# A minibinder at the surface of an archaeal N-alpha-acetyltransferase

The surface that the binder covered on this archaeal N-alpha-acetyltransferase had three parts: a helix with exposed aromatic side chains, strands bearing both charged and hydrophobic residues, and loops rich in tyrosine.

Target sequence: MGEKSFVIREFKPEDLDRVVYINRTCLPENYPPYFFMRHHLDYPKSFLVAEMNGEIVGYIMCRVEHGLSNFGYRLVKKGHIISIAVLPHARRRGIGKALMTRAMKALKEIYGVDEYYLEVRVSNIPAINLYKKLGYQMVKRLKGYYLDGEDAWLMARKA

The starting minibinder, 63 residues long: MKLRDMFPTDEDFAEFERLLRRVKEQLENGGDPYEVPAEFRKKYPQFAPSMLRALVEAWDAEQ

Backbone model:
């Protein structure tokens, strides 16, 4: 309990306003409440929140997709990490890693995905470094991916 | 909560559906999912490419 002063659990509908707040505070990519609820309904086991001192301070939202592998020309089931955020005061405590690890476990063990992938701003060095430590590799640079024109890295890992 | 609820009128939603159908067709034809049809991207820049599969799937589920 000491150094790990946070708990990871599944998102619940009553968390919606708090998760929307975290999304809008932390990320330029702002999803409507509809999208958060849709992903909870379809993929609840990989939509997780982090609580610290009884307060939600982070979330991860994922989905399952069928399509071409990022590692070859074959059809696979992919876990897509859509959005992850941790409030600034809660960062550097392993929360982002814990959210990723728990969501990836659910994507593999419950949803049966063959690989994971995500998009990340090329300027977001801390996130890129975390994903590399989790075994993700850069697959492709996505030119002009974000609304402001910034490129993304498409990063992927086998499950 | 319905995808329609994100739009003020039936006409606005119908236009969104017309353009989303093009996104869906591109995805079904093996097109690059990150090559968003230009008209869709221009009219709905708020929907990042990562959201487009989720939009299509939500739309299909409501049909």
């Amino acid at each position: 309990m000491g150094e790990k002063s946070f708990v990871i659990r599944e998102f619940k509908p009553e968390d919606l306003d708090r998760v929307v707040y975290i999304n809008r505070t932390c990320l330029p990519e702002n999803y409507p409440p509809y999208f958060f609820m849709r992903h909870h309904l379809d993929y609840p086991k990989s939509f997780l929140v982090a609580e610290m001192n009884g307060e939600i301070v982070g979330y991860i939202m994922c989905r399952v997709e069928h399509g071409l592998s990022n590692f070859g020309y074959r059809l696979v089931k992919k876990g897509h990490i859509i959005s992850i955020a941790v409030l600034p005061h809660a960062r550097r405590r392993g929360i982002g890693k814990a959210l990723m690890t728990r969501a990836m476990k659910a994507l593999k063990e419950i949803y049966g995905v063959d690989e994971y992938y995500l998009e990340v701003r090329v300027s977001n060095i801390p996130a890129i470094n975390l994903y590399k430590k989790l075994g993700y590799q850069m697959v492709k640079r996505l030119k002009g991916y974000y609304l402001d024109g910034e490129d993304a890295w498409l990063m992927a890992r086998k499950a | 909560m319905k995808l329609r609820d994100m739009f003020p009128t039936d006409e606005d939603f119908a236009e969104f559906e017309r353009l989303l159908r093009r996104v869906k067709e591109q995805l079904e034809n093996g097109g690059d999912p990150y090559e968003v049809p230009a008209e869709f991207r221009k009219k709905y820049p708020q929907f990042a490419p990562s959201m487009l599969r989720a939009l299509v799937e939500a739309w299909d589920a409501e049909q």

The binder's N-terminal loop lay against target Pro32, Pro33 and Tyr34, while the binder's own Tyr34 reached the strands around target Glu119. Binder helix 3 ran from target Tyr145 past Phe35 and Arg63 to Arg38.

All structures and outcomes here are computed predictions, with no affinity measurements behind them. Each variant was built from, and compared with, the best design up to that point, called the working design.

## Helix 3 and the N-terminal loop

With the binder mutation Ser50 to Arg in place, predicted binding fell sharply. Ser50, near the start of helix 3, had hydrogen-bonded to target Tyr145 through both backbone and side chain. The variant could not be placed reliably on the target, perhaps because the site had no room for a long, charged arginine.

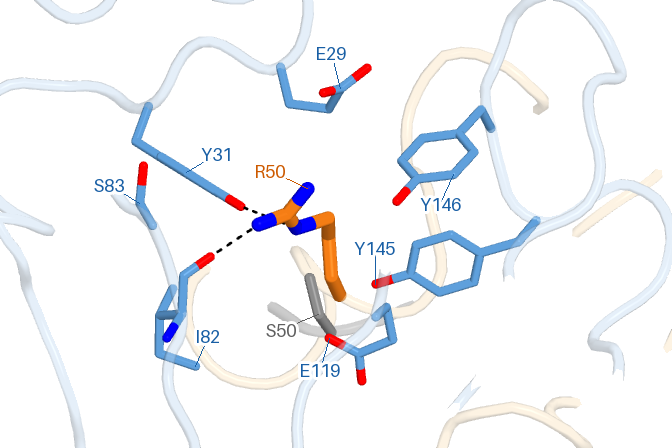
Binder Ser50 to Arg, with the old side chain in gray, the new one in orange, and target residues including Tyr31, Glu119 and Tyr145 in blue. Each close-up shows one of several predicted models, with close polar atoms joined by dashes; some don't hold up in repeat predictions, and the text doesn't count them.

The variant combining Met6 to Lys with Leu55 to Val was assessed, and the computed verdict was strongly detrimental. Met6 had rested against target Pro32 and Tyr34, while Leu55 in helix 3 had only grazed target Phe35. No dependable binding geometry emerged. A charge beside nonpolar rings may have been costly, as may valine's weaker preference for helices, but the two effects were not separated.

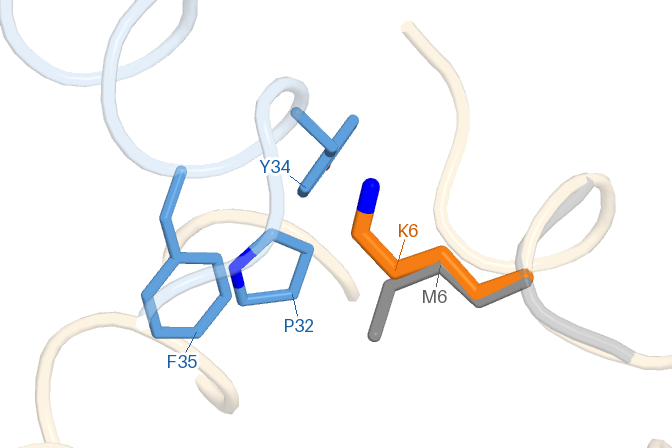
Met6 to Lys near target Pro32, Tyr34 and Phe35, with the variant superimposed on the earlier design's pose.

For Leu3 to Trp together with Ala54 to Tyr, the prediction was that binding went down. Leu3 had touched target Tyr34, and Ala54 had sat against target Phe35 and Arg63. Both replacements added large rings, and the binder's placement became uncertain. Crowding at either site was plausible.

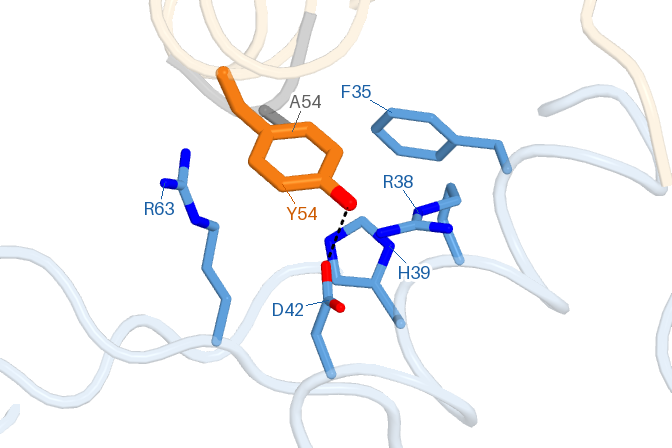
Ala54 to Tyr among target Phe35, Arg38, His39, Asp42 and Arg63.

In the Ser50 to Gly variant, modelled recognition of the target was better. Glycine gave up the side-chain hydrogen bond to target Tyr145 but kept the backbone one. Taken with the arginine result, this suggested that a close backbone approach mattered more here than the hydroxyl did. Gly50 entered the working design.

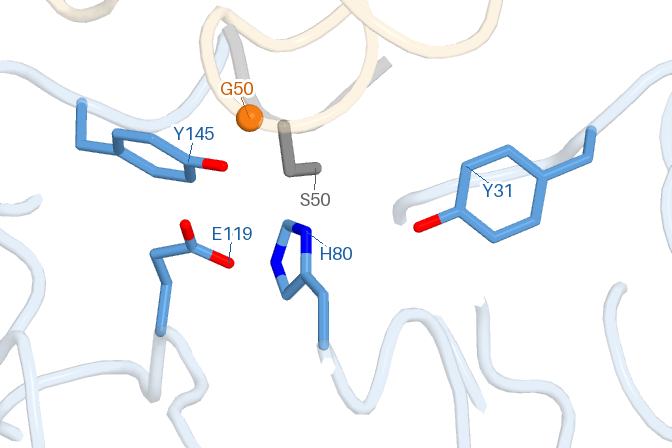
Ser50 to Gly with target Tyr31, His80, Glu119 and Tyr145.

With Pro49 to Leu in place, expected binding dropped steeply. Pro49 had lain against target Tyr145, and the leucine variant had no trustworthy bound arrangement. Proline suits the first turn of a helix, and its rigid ring may have both met the tyrosine and positioned the neighbouring Gly50.

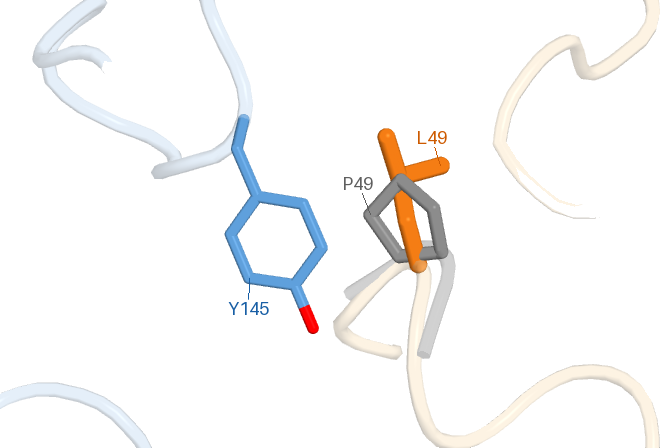
Pro49 to Leu beside target Tyr145.

The computed verdict on Leu3 to Tyr with Met6 to Ala was detrimental. Tyr3 still met target Tyr34, but Ala6 lost that contact and hardly reached target Pro32. Binder Met1 shifted from target Met37 to Leu16, while binder Met51 and Ala58 lost target Phe35 and Tyr34, respectively. Poorer coverage of the aromatic helix probably contributed, although neither mutation could be blamed alone.

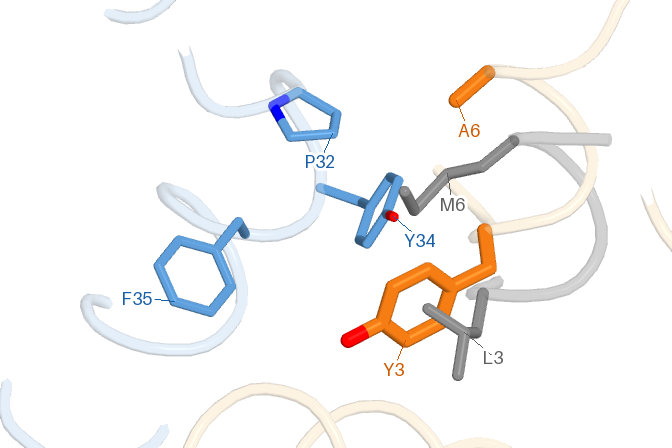
Leu3 to Tyr and Met6 to Ala with target Pro32, Tyr34 and Phe35.

## The loop around binder Tyr34

The call for binder Tyr34 to His with Ala61 to Glu was that predicted binding went down. His34 preserved the hydrogen bond to target Glu119 and the packing against Glu119, Leu142 and Tyr145. Position 61 in helix 3, previously without a lasting partner, gained a salt bridge to target Arg38. Elsewhere, binder Phe47 gained target Pro32, and binder Ala48 lost target Tyr145. These contacts did not clearly explain the decline, and an added salt bridge was evidently no guarantee of improvement.

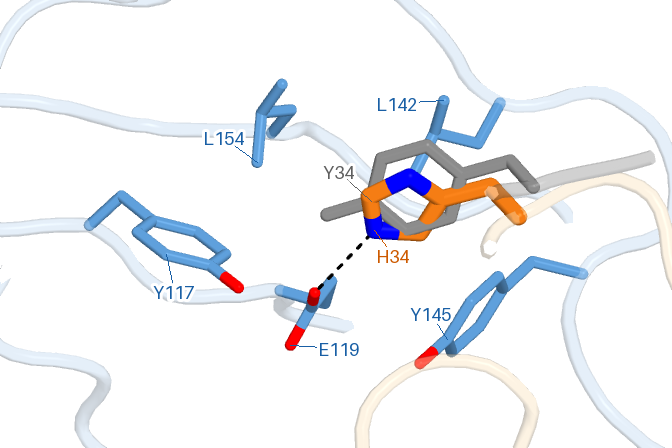
Binder Tyr34 to His with target Tyr117, Glu119, Leu142, Tyr145 and Leu154.

In the Val36 to Pro variant, predicted recognition improved. Neither residue made a persistent target contact, and binder Met1 lost its contact with target Met37, so the interface offered no direct explanation. Proline restricts backbone rotation and may have steadied the loop carrying binder Tyr34. Pro36 was carried forward alongside Gly50.

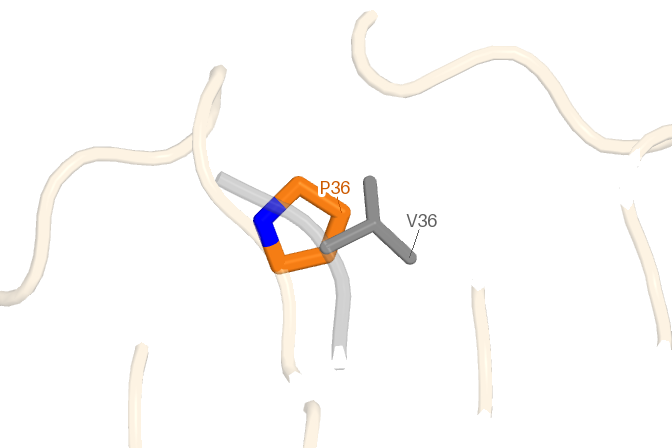
Val36 to Pro, with no target residue near enough to be drawn.

With binder Tyr34 to Gln in place, modelled binding fell greatly. The tyrosine had hydrogen-bonded to target Glu119 and nestled against Leu142, Tyr145 and Leu154, whereas the glutamine variant found no convincing placement. Glutamine can form hydrogen bonds but lacks a ring. Since histidine had preserved most of these contacts, a flat aromatic surface seemed important.

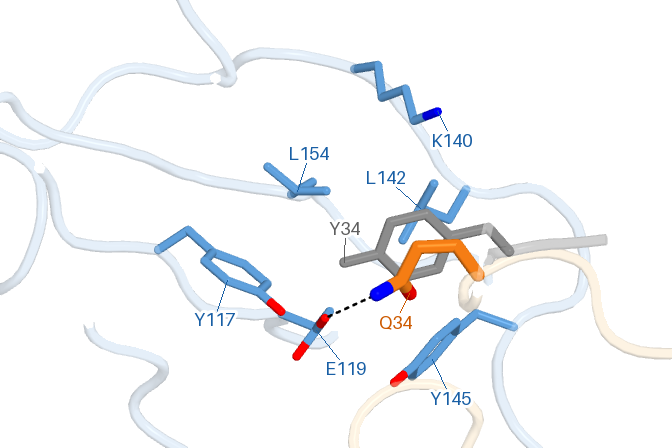
Binder Tyr34 to Gln with target residues including Glu119, Leu142, Tyr145 and Leu154.

## The middle of helix 3 and the preceding loop

The Arg53 to Lys variant was assessed, and the computed verdict was inconsequential. Lysine kept the positive charge and, like arginine, lay against target Glu65, although it also came near the positive target Lys78. The working design retained Arg53.

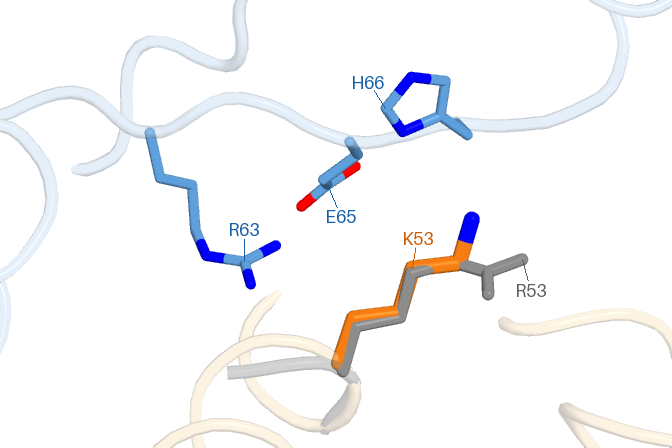
Arg53 to Lys with target Arg63, Glu65 and His66.

For Gln46 to Gly with Ala54 to Lys, the prediction was that binding went far down. Gln46 had only brushed target Leu147, while Ala54 had fitted against target Phe35 and Arg63. No reliable complex was obtained. Lysine may have brought unwelcome bulk and positive charge beside Arg63, and glycine may have loosened the loop.

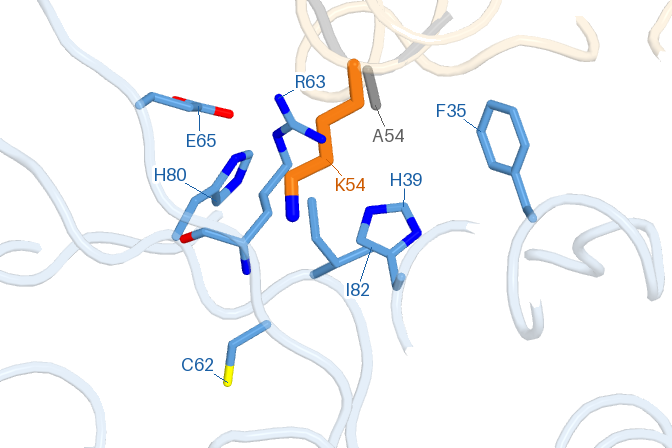
Ala54 to Lys near target Phe35, His39, Arg63 and His80, with the variant superimposed on the earlier design's pose.

In the variant carrying Ala54 to Tyr alone, expected recognition was much poorer. Alanine's contacts with target Phe35 and Arg63 gave way to an ill-defined binding mode. This time the mutation was isolated, and all the variants that enlarged position 54 were consistent with a space suited to little more than a methyl group.

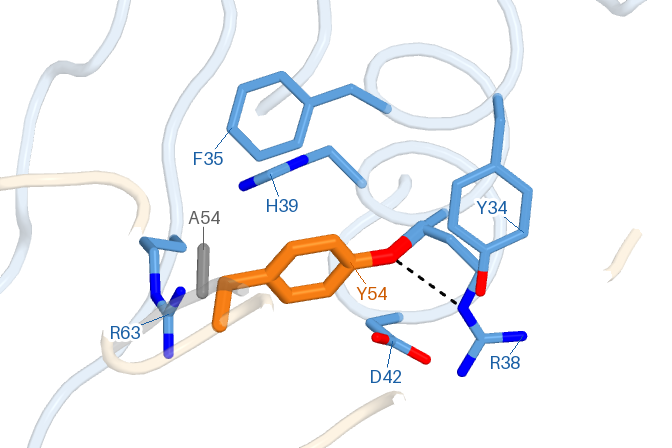
Ala54 to Tyr with target residues including Phe35, Arg38, His39 and Arg63.

With Gln46 to Lys and Ala48 to Leu in place, predicted binding rose. Lys46 settled against target Leu147, which glutamine had scarcely reached. Leu48 kept alanine's contact with target Tyr145 and extended to Tyr146. The longer hydrocarbon portions of both side chains probably covered this target loop more fully, though their separate contributions were unknown. Both joined the working design.

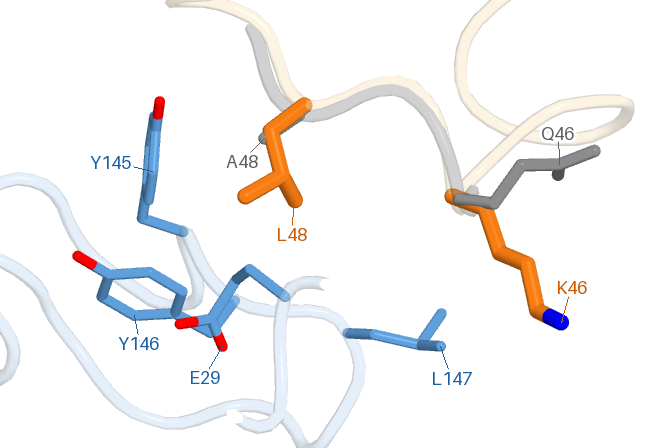
Gln46 to Lys and Ala48 to Leu with target Glu29, Tyr145, Tyr146 and Leu147.

## The edges of the interface

Pro8 to Glu was predicted to be inconsequential. This loop position had no lasting target contact with either side chain. Target Phe35 gained binder Ala54 as a partner and lost binder Phe47, changes that may have offset each other. Pro8 was kept.

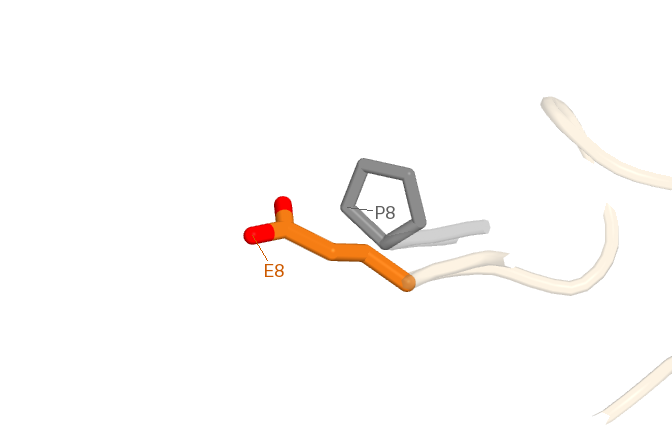
Pro8 to Glu, with no target residue close enough to appear.

The call for Arg53 to Lys, now in the updated working design, was that predicted binding stayed flat. Lysine again approached target Lys78, but this time lost the packing against target Glu65, and binder Phe47 left target Phe35. The Glu65 contact therefore seemed to contribute little. Arg53 remained.

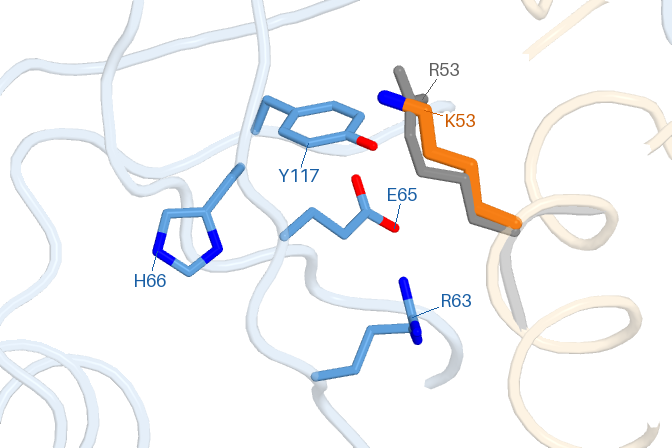
Arg53 to Lys with target Arg63, Glu65, His66 and Tyr117.

In the variant pairing Leu3 to Ala with Glu62 to Ala, modelled recognition was far poorer. Ala3 still touched target Tyr34, but position 62 in helix 3 lost its hydrogen bond to that residue. The salt bridge from binder Asp32 to target Lys140 also disappeared, as did the contact of binder Phe47 with target Phe35. New packing of binder Leu48, Ala54 and Ala61 against target Glu29, Phe35 and Arg38, respectively, did not compensate. Trimming two partners of target Tyr34 at once may have weakened this edge.

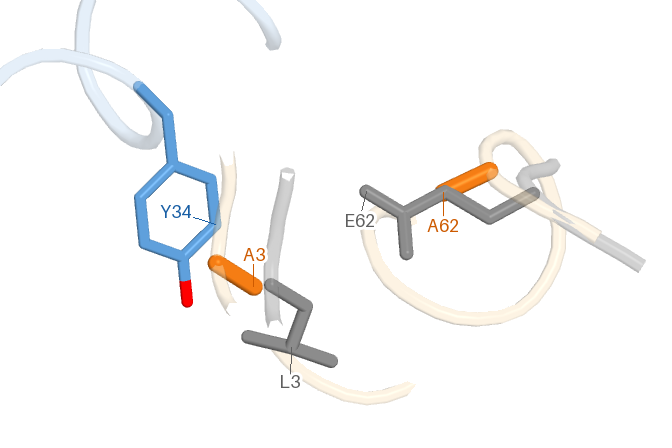
Leu3 to Ala and Glu62 to Ala with target Tyr34.

## The interface as a whole

The best design overall carried Val36 to Pro, Gln46 to Lys, Ala48 to Leu and Ser50 to Gly. It was predicted to bind far better than the starting design, and its interface was modelled with confidence.

Final sequence: MKLRDMFPTDEDFAEFERLLRRVKEQLENGGDPYEPPAEFRKKYPKFLPGMLRALVEAWDAEQ

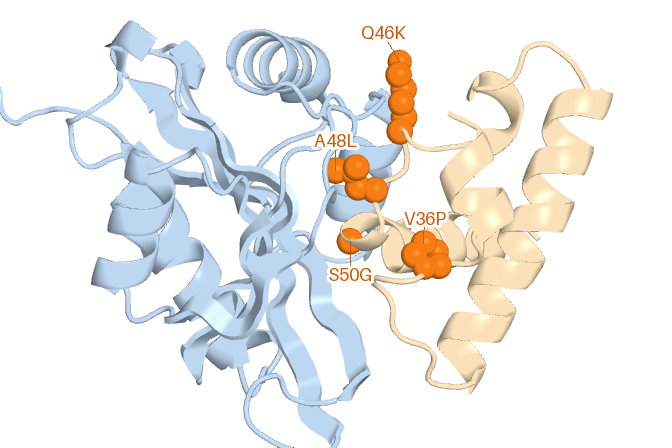
The final complex, with the target in pale blue, the binder in pale orange and the side chains that differ from the start as orange spheres.

The predictions favored a binder fitted closely around target Tyr145, Tyr146 and Leu147. That meant glycine at binder position 50 for a backbone hydrogen bond, proline at 49, and the longer pair Lys46 and Leu48 for packing. Binder Arg41 added hydrogen bonds to the backbone of target Gly144 and Tyr145. Against the strands, the predictions favored an aromatic hydrogen-bond donor at binder position 34, facing target Glu119, with proline nearby at 36.

Around the target's aromatic helix, the favored design kept nonpolar cover from binder Leu3, Met6, Met51 and Leu55, together with a hydrogen bond from Glu62. Beside target Arg63, it kept a small Ala54 and a salt bridge from Glu57. Binder position 8 tolerated glutamate, and position 53 accepted either arginine or lysine.

The predictions argued against bulky residues at binder positions 50 and 54, against exchanging Pro49 for leucine, and against removing the ring at 34. Less certainly, because those mutations were only tried in pairs, they also argued against disturbing Leu3, Met6 and Glu62 around target Tyr34.